# Fitting a nanobody to a DUF2493 domain-containing protein

How can a binder cover exposed hydrophobic side chains while accommodating the charges and backbone groups beside them? This site on a DUF2493 domain-containing protein poses that problem: its helices display methionine, isoleucine and aromatic rings, next to a strand and loops bearing aspartate, glutamate and lysine.

Target sequence: MKELRVIIAGGRDFDDFPLLMNKCIEIIAEETKKDDSLEKIRIVSGTARGADKLGEQYAQIAHYDVSRFSADWDTYGKSAGYRRNAEMAKFASEDGNIGVLIVFWDGKSRGTKHMIDLAKRYGLDVHIVSY

Starting nanobody: QLQLVETGGGLVKPGGSLRLSCVVSGFTVSEYFMAWVRQAPGKELEWVSTIHSKYGVPYYEDSVRGRFTISTDNAKNTLYLQMSSLKPEDTAVYYCARSRLGFLFRPKGLDPWGQGTQVTVSS

Modelled complex:
């Protein structure tokens, strides 16, 4: 079963749910037009506050499945977020699935910058939404 | 059990208007993306319009934008398609459906479906 795996990420201070919903609808529609063989949409969440949590709320409304990846701060300390983001990017692009990043970015957050860079390295389609 | 029942189709002259209704039971219309799709004779199913009345604005296929209006009456658990400036190419069986895959610019992922209502636009 070929999935569109959509990482929804961004700033922990992002709180504009109407913007997130409208952008996710547009981008997912655009991405599914590219590949008629897609059978399922899956939201991939890093479980952080802000954009991650709002992405989970969108998935609930749209009735998409959600795969959650939490950072293990106790084990990996400061690198936990980076490791979690790498796991998400790998998951989104594996097994012949189509991986997408939709990211809500203030242009300043370095954690969000790292997610973008990882997504590009894993060959995900990247959509940056400025706020 | 989930049920969607379309009514309001019929024969109309070019330039005319019709309002299609879809009465839903078994789930709450306002909690889902709801869609109208159509199938003309010998053609593939075509997405027409989608709405999530609680969270978003309506969306339309380009050829019907400005002529068709999708809406809901949440108290009656009913979805509508107001069609105006009808053209012969709008002739089709119109179905209402719940979108399982969210908003897609195609019929894939709609479940459940109604039985459809025929719209015929002819001089």

All structures and effects described here come from computation, with none measured in an experiment. Residues are numbered sequentially along each chain, without an antibody numbering scheme. Each trial edits the binding loops (CDRs) of the running best, initially the starting nanobody, and is compared with it.

## Ser53Asp/Arg106Ser/Lys108Gly

What happens when CDR2 gains an acid and CDR3 loses two positive charges?

Predicted affinity decreases sharply. Beforehand, binder Arg106 forms a salt bridge with target Asp36, binder Lys108 hydrogen-bonds to the target backbone at Asp36 and Leu38, and binder Ser53 has no steady partner. The variant cannot be placed reliably, so losing those polar links is only a possible cause.

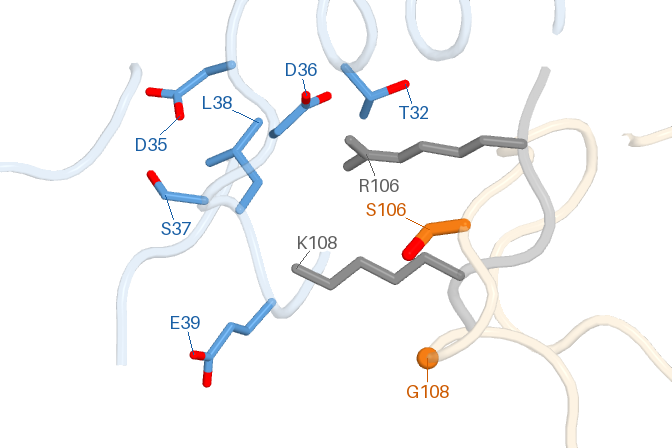
Arg106Ser/Lys108Gly is overlaid on the earlier pose, with old side chains gray, new ones orange and target residues, including Asp36 and Leu38, blue. The close-ups each come from a single predicted structure, whose polar contacts are dashed; the text follows the consensus of the predictions, so the two can differ.

## Phe33Gly/Arg106His

How does glycine in CDR1 fare alongside histidine in CDR3?

The variant scores far below the running best. Binder Phe33 ordinarily rests against target Ile25 and Ala62. Glycine has no side chain to cover them, and histidine is shorter than arginine and mostly neutral. Either could matter, but the new binding geometry is uncertain.

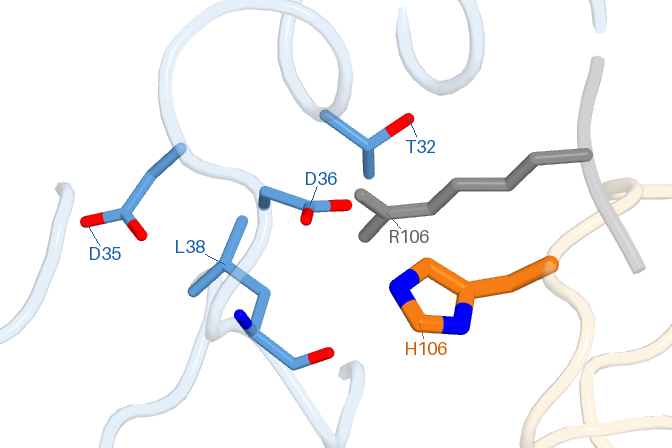
Arg106His is shown near target Thr32, Asp35, Asp36 and Leu38.

## His52Val/Leu101Phe/Gly102Phe

What if CDR2 gives up a ring while CDR3 gains two?

This is a poorer predicted binder. The edits remove binder His52, which lies against target Ile61, and add bulk at two positions that only graze target Tyr64 and its surroundings. Crowding is plausible, though no dependable structure confirms it.

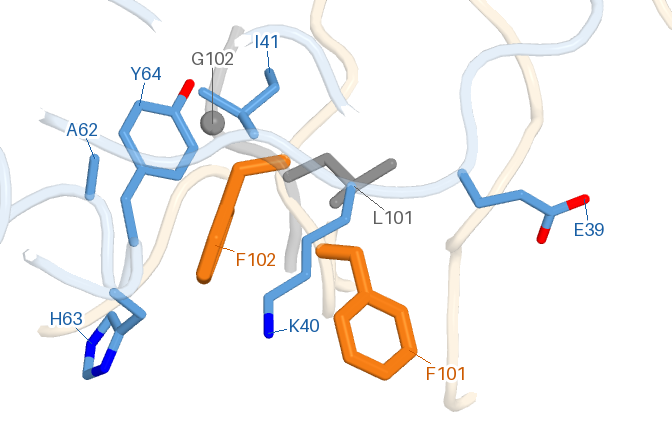
Leu101Phe/Gly102Phe appears with target Glu39 to Ile41 and Ala62 to Tyr64.

## Arg106Ser/Lys108Asp

Can serine and aspartate replace two basic CDR3 residues?

The predicted effect is negative. The original side chains engage the target loop around Asp36, and the lysine also touches target Glu39. An aspartate could be repelled by these acids, although the variant's own contacts are unresolved.

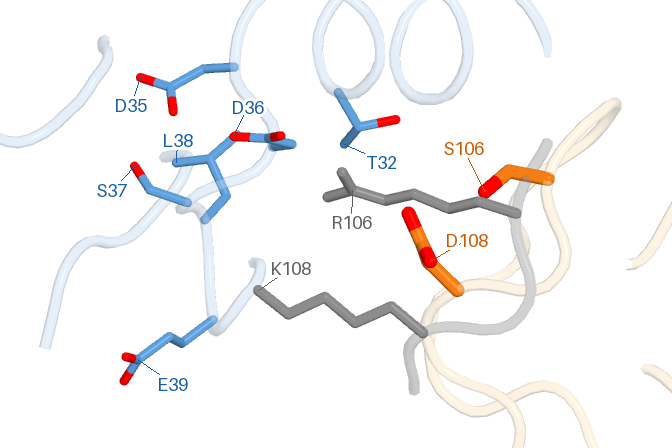
Arg106Ser/Lys108Asp is drawn beside target Thr32 and Asp35 to Glu39.

## Gly102Leu/Arg106Asn

What comes of enlarging one CDR3 residue and neutralizing another?

Predicted affinity decreases. Asparagine cannot reproduce the salt bridge to target Asp36, and leucine needs room where glycine just brushes target Ala62 and Tyr64. Without a trustworthy pose, neither explanation can be checked.

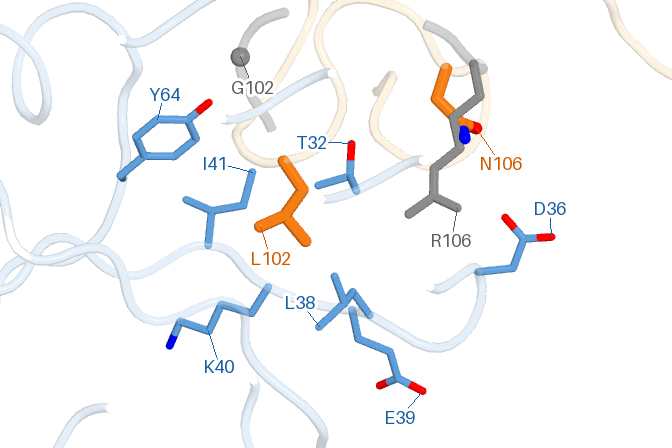
Gly102Leu/Arg106Asn is laid onto the earlier pose near target Asp36, Ile41 and Tyr64.

## Phe33Leu/Gly102Thr

Does the site suit leucine in CDR1 and threonine in CDR3?

The pair is inferior by the score, and its placement is unclear. Leucine stays hydrophobic but may cover target Ile25 and Ala62 less fully than the ring does. Branched threonine may also restrict a backbone that glycine leaves flexible.

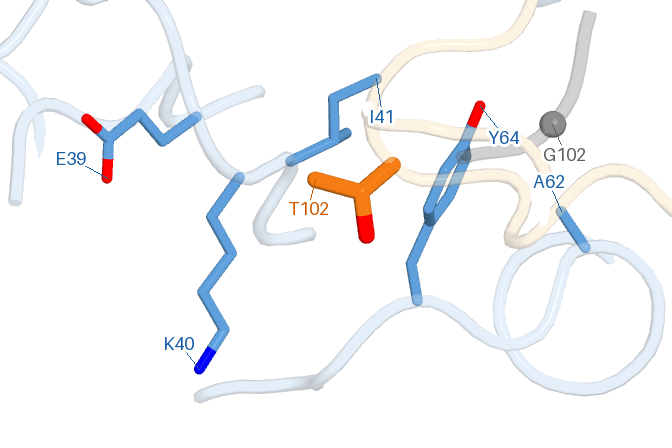
Gly102Thr is superimposed on the earlier pose beside target Ile41, Ala62 and Tyr64.

## Tyr55Thr/Tyr59Arg/Arg106Lys

What follows from replacing two CDR2 tyrosines and exchanging arginine for lysine?

The predicted effect is strongly negative. In the running best, binder Tyr55 covers target Met21 and Ile61, while binder Tyr59 meets target Ile25 and hydrogen-bonds to target Asn22. Lysine preserves the CDR3 charge, so lost helix coverage is a reasonable suspicion, but no reliable complex emerges.

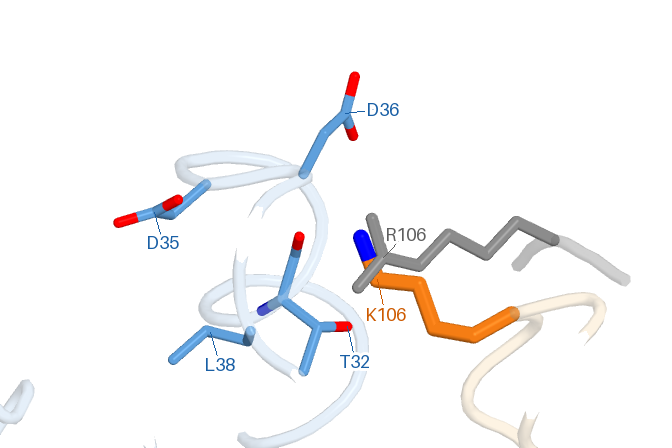
Arg106Lys is set onto the earlier pose near target Thr32, Asp35, Asp36 and Leu38.

## Pro58Phe

Does it matter if this CDR2 proline becomes phenylalanine?

Predicted affinity decreases. Binder Pro58 has no steady target contact and the variant has no settled pose, so contacts do not explain the result. Proline may help maintain the shape of the loop.

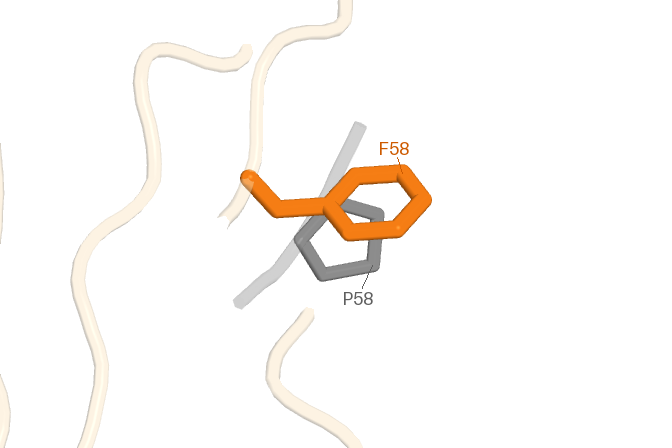
Pro58Phe is shown with no target residue close enough to draw.

## Leu101Tyr

How does tyrosine compare with leucine at this CDR3 position?

It scores above the starting design and becomes the running best. Like leucine, tyrosine only skims target Ile41 and Tyr64, and binder Lys108 loses its contact with target Glu39. The gain may be indirect: in this model, binder Phe103 has moved from target Ile25 to target Thr32 and Leu38 through Ile41.

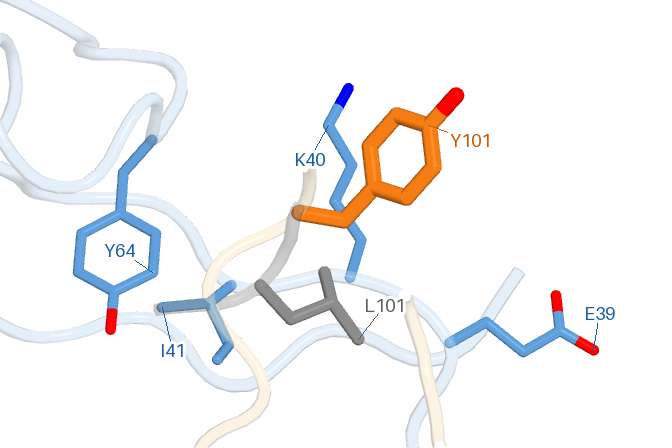
Leu101Tyr appears beside target Glu39, Lys40, Ile41 and Tyr64.

## Tyr59Asn/Leu104Asp

What do small polar residues do at these CDR2 and CDR3 positions?

They make a much poorer predicted binder. Binder Tyr59 and Leu104 both lean on target Ile25 in the running best. The new arrangement is uncertain, but an amide and a carboxylate are probably ill suited to covering that hydrocarbon side chain.

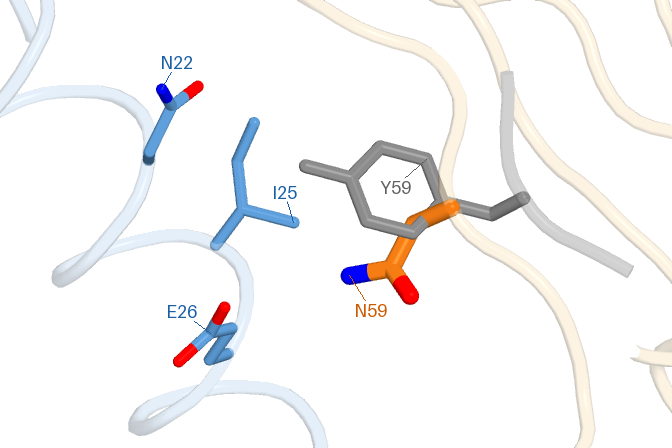
Tyr59Asn is drawn with target Asn22, Ile25 and Glu26.

## Tyr101Gly/Phe103Ile

What if CDR3 sheds two aromatic rings?

Predicted affinity increases, and both edits carry forward. Binder Gly101 makes a backbone hydrogen bond to target Tyr58, replacing tyrosine's glancing contacts. Binder Ile103 sits on target Ile25, Ile28 and Ala29, away from the strand that phenylalanine covered.

The salt bridge to target Asp36 and hydrogen bonds to target Tyr64 and Leu38 disappear. Glycine may let the loop settle differently, but the contributions of the two edits are not separated.

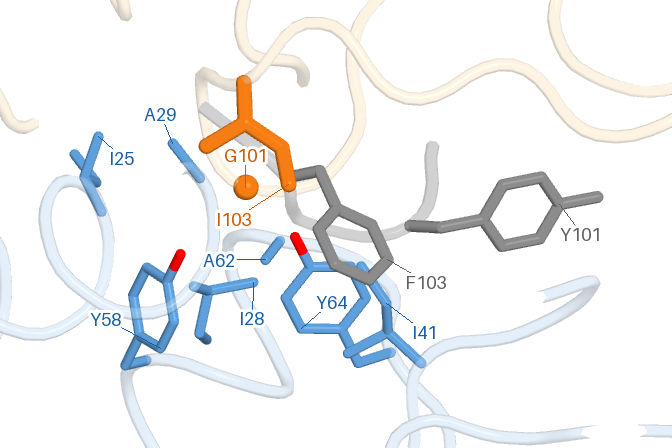
Tyr101Gly/Phe103Ile is shown near target Ile25, Ile28, Ala29 and Tyr58, with the old binder laid onto the new pose.

## Gly101Glu

How does the design respond to glutamate in place of this glycine?

It scores below the running best. Glutamate lies against target Tyr64, the bond to target Tyr58 is lost, and the pose shifts. New contacts form with target Ala29, Ile41 and Tyr64, while binder Tyr59 loses its hydrogen bond to target Asn22. The added contacts apparently do not repay the rearrangement.

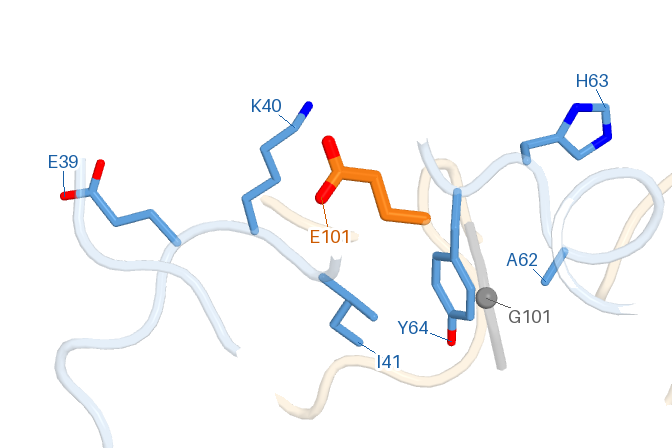
Gly101Glu appears near target Lys40, Ile41 and Tyr64, with the old binder overlaid on the new pose.

## Arg100Met/Ile103Phe

What happens when methionine enters CDR3 and phenylalanine returns?

The result is superior by the score and becomes the running best. Binder Met100 rests on target His63, which arginine hardly reached, and binder Phe103 leaves isoleucine's helical patch for target Thr32 and Leu38 through Ile41. The backbone of binder Gly102 regains a hydrogen bond to target Tyr64, while the bond to target Asn22 is lost. Closer packing at either edited position could contribute.

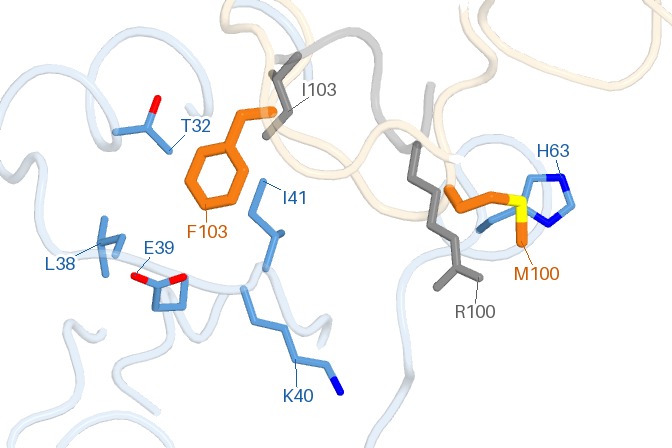
Arg100Met/Ile103Phe is drawn with target Thr32, Leu38 to Ile41 and His63, the old binder superimposed on the new pose.

## Tyr55Glu/Met100Asn/Arg106Ser

Where do an acid in CDR2 and two small polar residues in CDR3 lead?

They give a better predicted binder, and all three are kept. Binder Glu55 retains tyrosine's contacts with target Met21 and Ile61, but not Phe17. Binder Asn100 scarcely reaches target His63, and binder Ser106 gives up arginine's links to target Thr32 and Asp36.

These losses do not explain the gain. Compensation may come from new hydrogen bonds, between the backbone of binder Glu31 and target His63 and between binder Lys108 and the backbone of target Asp36, although the bond to target Tyr64 disappears.

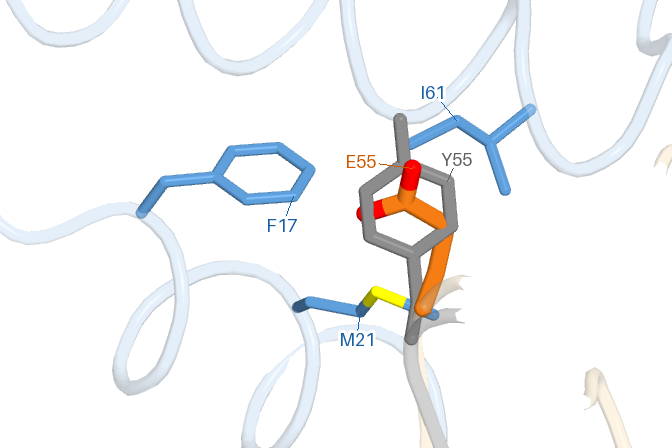
Tyr55Glu is shown against target Phe17, Met21 and Ile61.

## Tyr32Ile/Gly102Asp/Phe103Ile

Can isoleucines stand in for rings in CDR1 and CDR3 while glycine becomes aspartate?

Predicted affinity decreases greatly, and no convincing pose remains. The edits remove the tyrosine lying on target His63 and the phenylalanine covering the target strand. They also put a charge near target Ile41 and Tyr64, where shedding water could be costly.

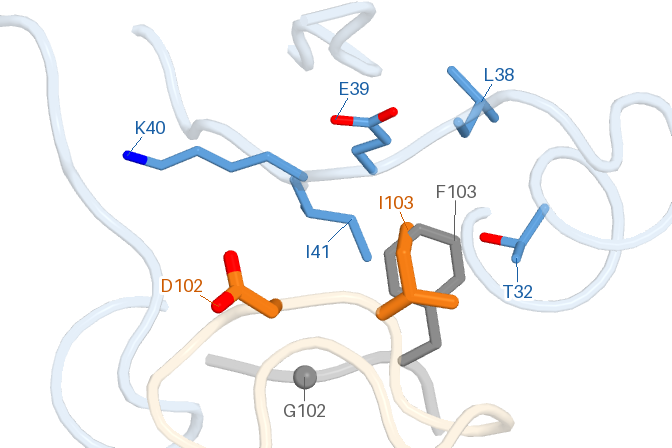
Gly102Asp/Phe103Ile appears with target Thr32 and Leu38 to Ile41.

## Glu55Lys/Phe105Trp

What is the effect of reversing a CDR2 charge and enlarging a CDR3 ring?

The variant is far inferior by the score. Binder Glu55 previously meets target Met21 and Ile61, and binder Phe105 fits against target Ile25 and Ala29. Tryptophan may be too large or lysine poorly accommodated, but the modelled complex is too uncertain to say.

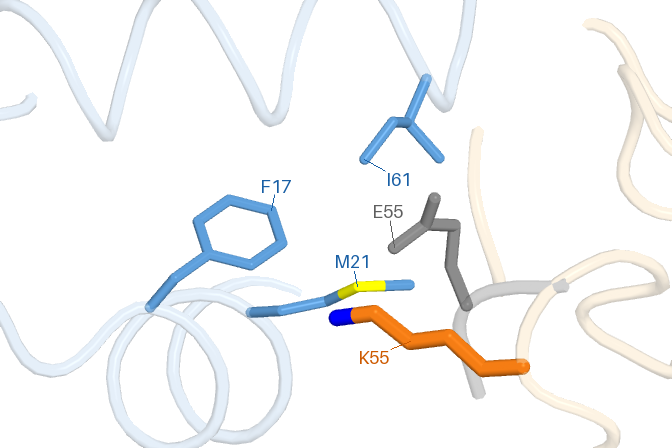
Glu55Lys is overlaid on the earlier pose beside target Phe17, Met21 and Ile61.

## Gly56Asp/Phe103Ile

How does isoleucine in CDR3 combine with aspartate in CDR2?

This pair scores far below the running best. Isoleucine touches the same target residues as phenylalanine, while aspartate finds no steady partner where glycine grazed target Met21. Binder Lys54 replaces binder Glu55 against target Ile61. These modest changes leave the large drop unexplained, though a looser fit or a strained CDR2 is possible.

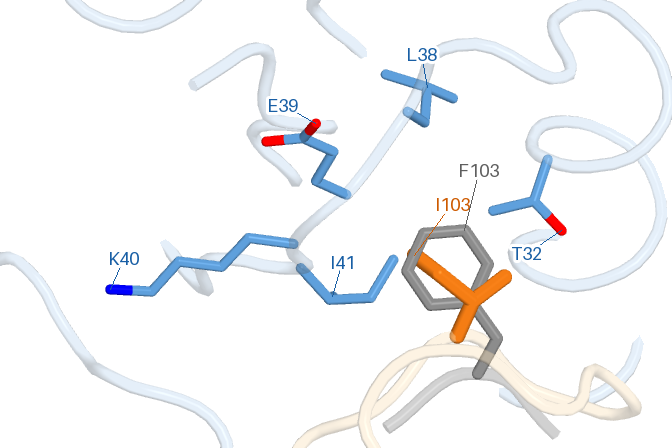
Phe103Ile is drawn among target Thr32 and Leu38 to Ile41.

## Gly102Phe

What does phenylalanine do at this CDR3 position on its own?

The predicted effect is large and negative. Where glycine lightly touched target Ile41 and Tyr64, the ring reaches target Glu39 and Lys40. Binder Phe33 gains contact with target Ile61, but binder Phe103 loses target Lys40, suggesting that a side chain here disturbs its neighbour's fit.

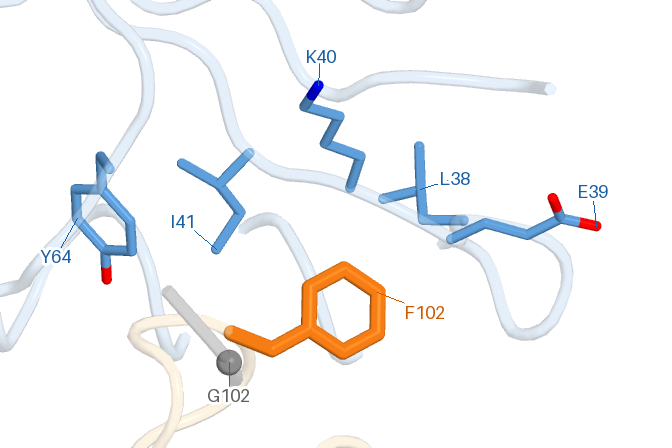
Gly102Phe is shown beside target Leu38 to Ile41 and Tyr64.

## Tyr55Glu/Arg100Asn/Leu101Gly/Arg106Ser

The overall best design carries these four net edits. It scores far above the starting nanobody, and its interface is predicted with confidence.

Final sequence: QLQLVETGGGLVKPGGSLRLSCVVSGFTVSEYFMAWVRQAPGKELEWVSTIHSKEGVPYYEDSVRGRFTISTDNAKNTLYLQMSSLKPEDTAVYYCARSNGGFLFSPKGLDPWGQGTQVTVSS

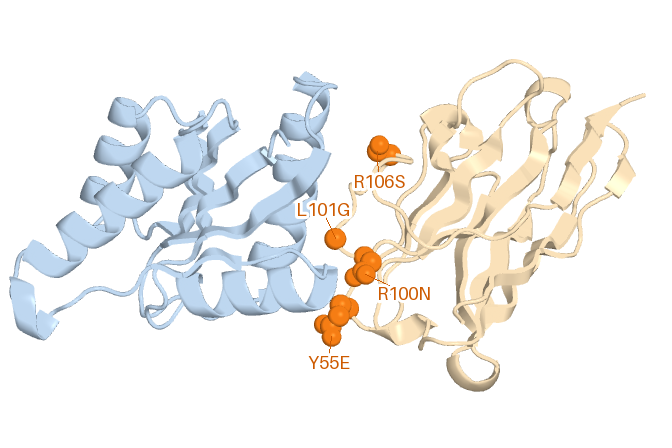
The whole final complex shows the target in pale blue and the binder in pale orange, with side chains that differ from the start as orange spheres.

## What does this target want from a binder?

The predictions favor hydrophobic and aromatic cover for the target's helices. Binder Phe33, Tyr59, Leu104 and Phe105 surround target Ile25, while binder His52 and Glu55 meet target Ile61. Beyond the helices, the favored design places rings on target His63, through binder Tyr32, and along target Leu38 to Ile41, through binder Phe103.

They also favor glycine at binder positions 101 and 102, and hydrogen bonds involving backbone: binder Gly101 to target Ala62, binder Glu31 to target His63, and binder Lys108 to target Asp36 and Leu38. The salt bridge from binder position 106 is dispensable in the final setting.

Single edits argue against phenylalanine at binder positions 58 and 102, and against glutamate at 101. Combined edits suggest, less firmly, avoiding other side chains at 102, the loss of binder Lys108, and smaller or polar replacements for the residues covering target Ile25.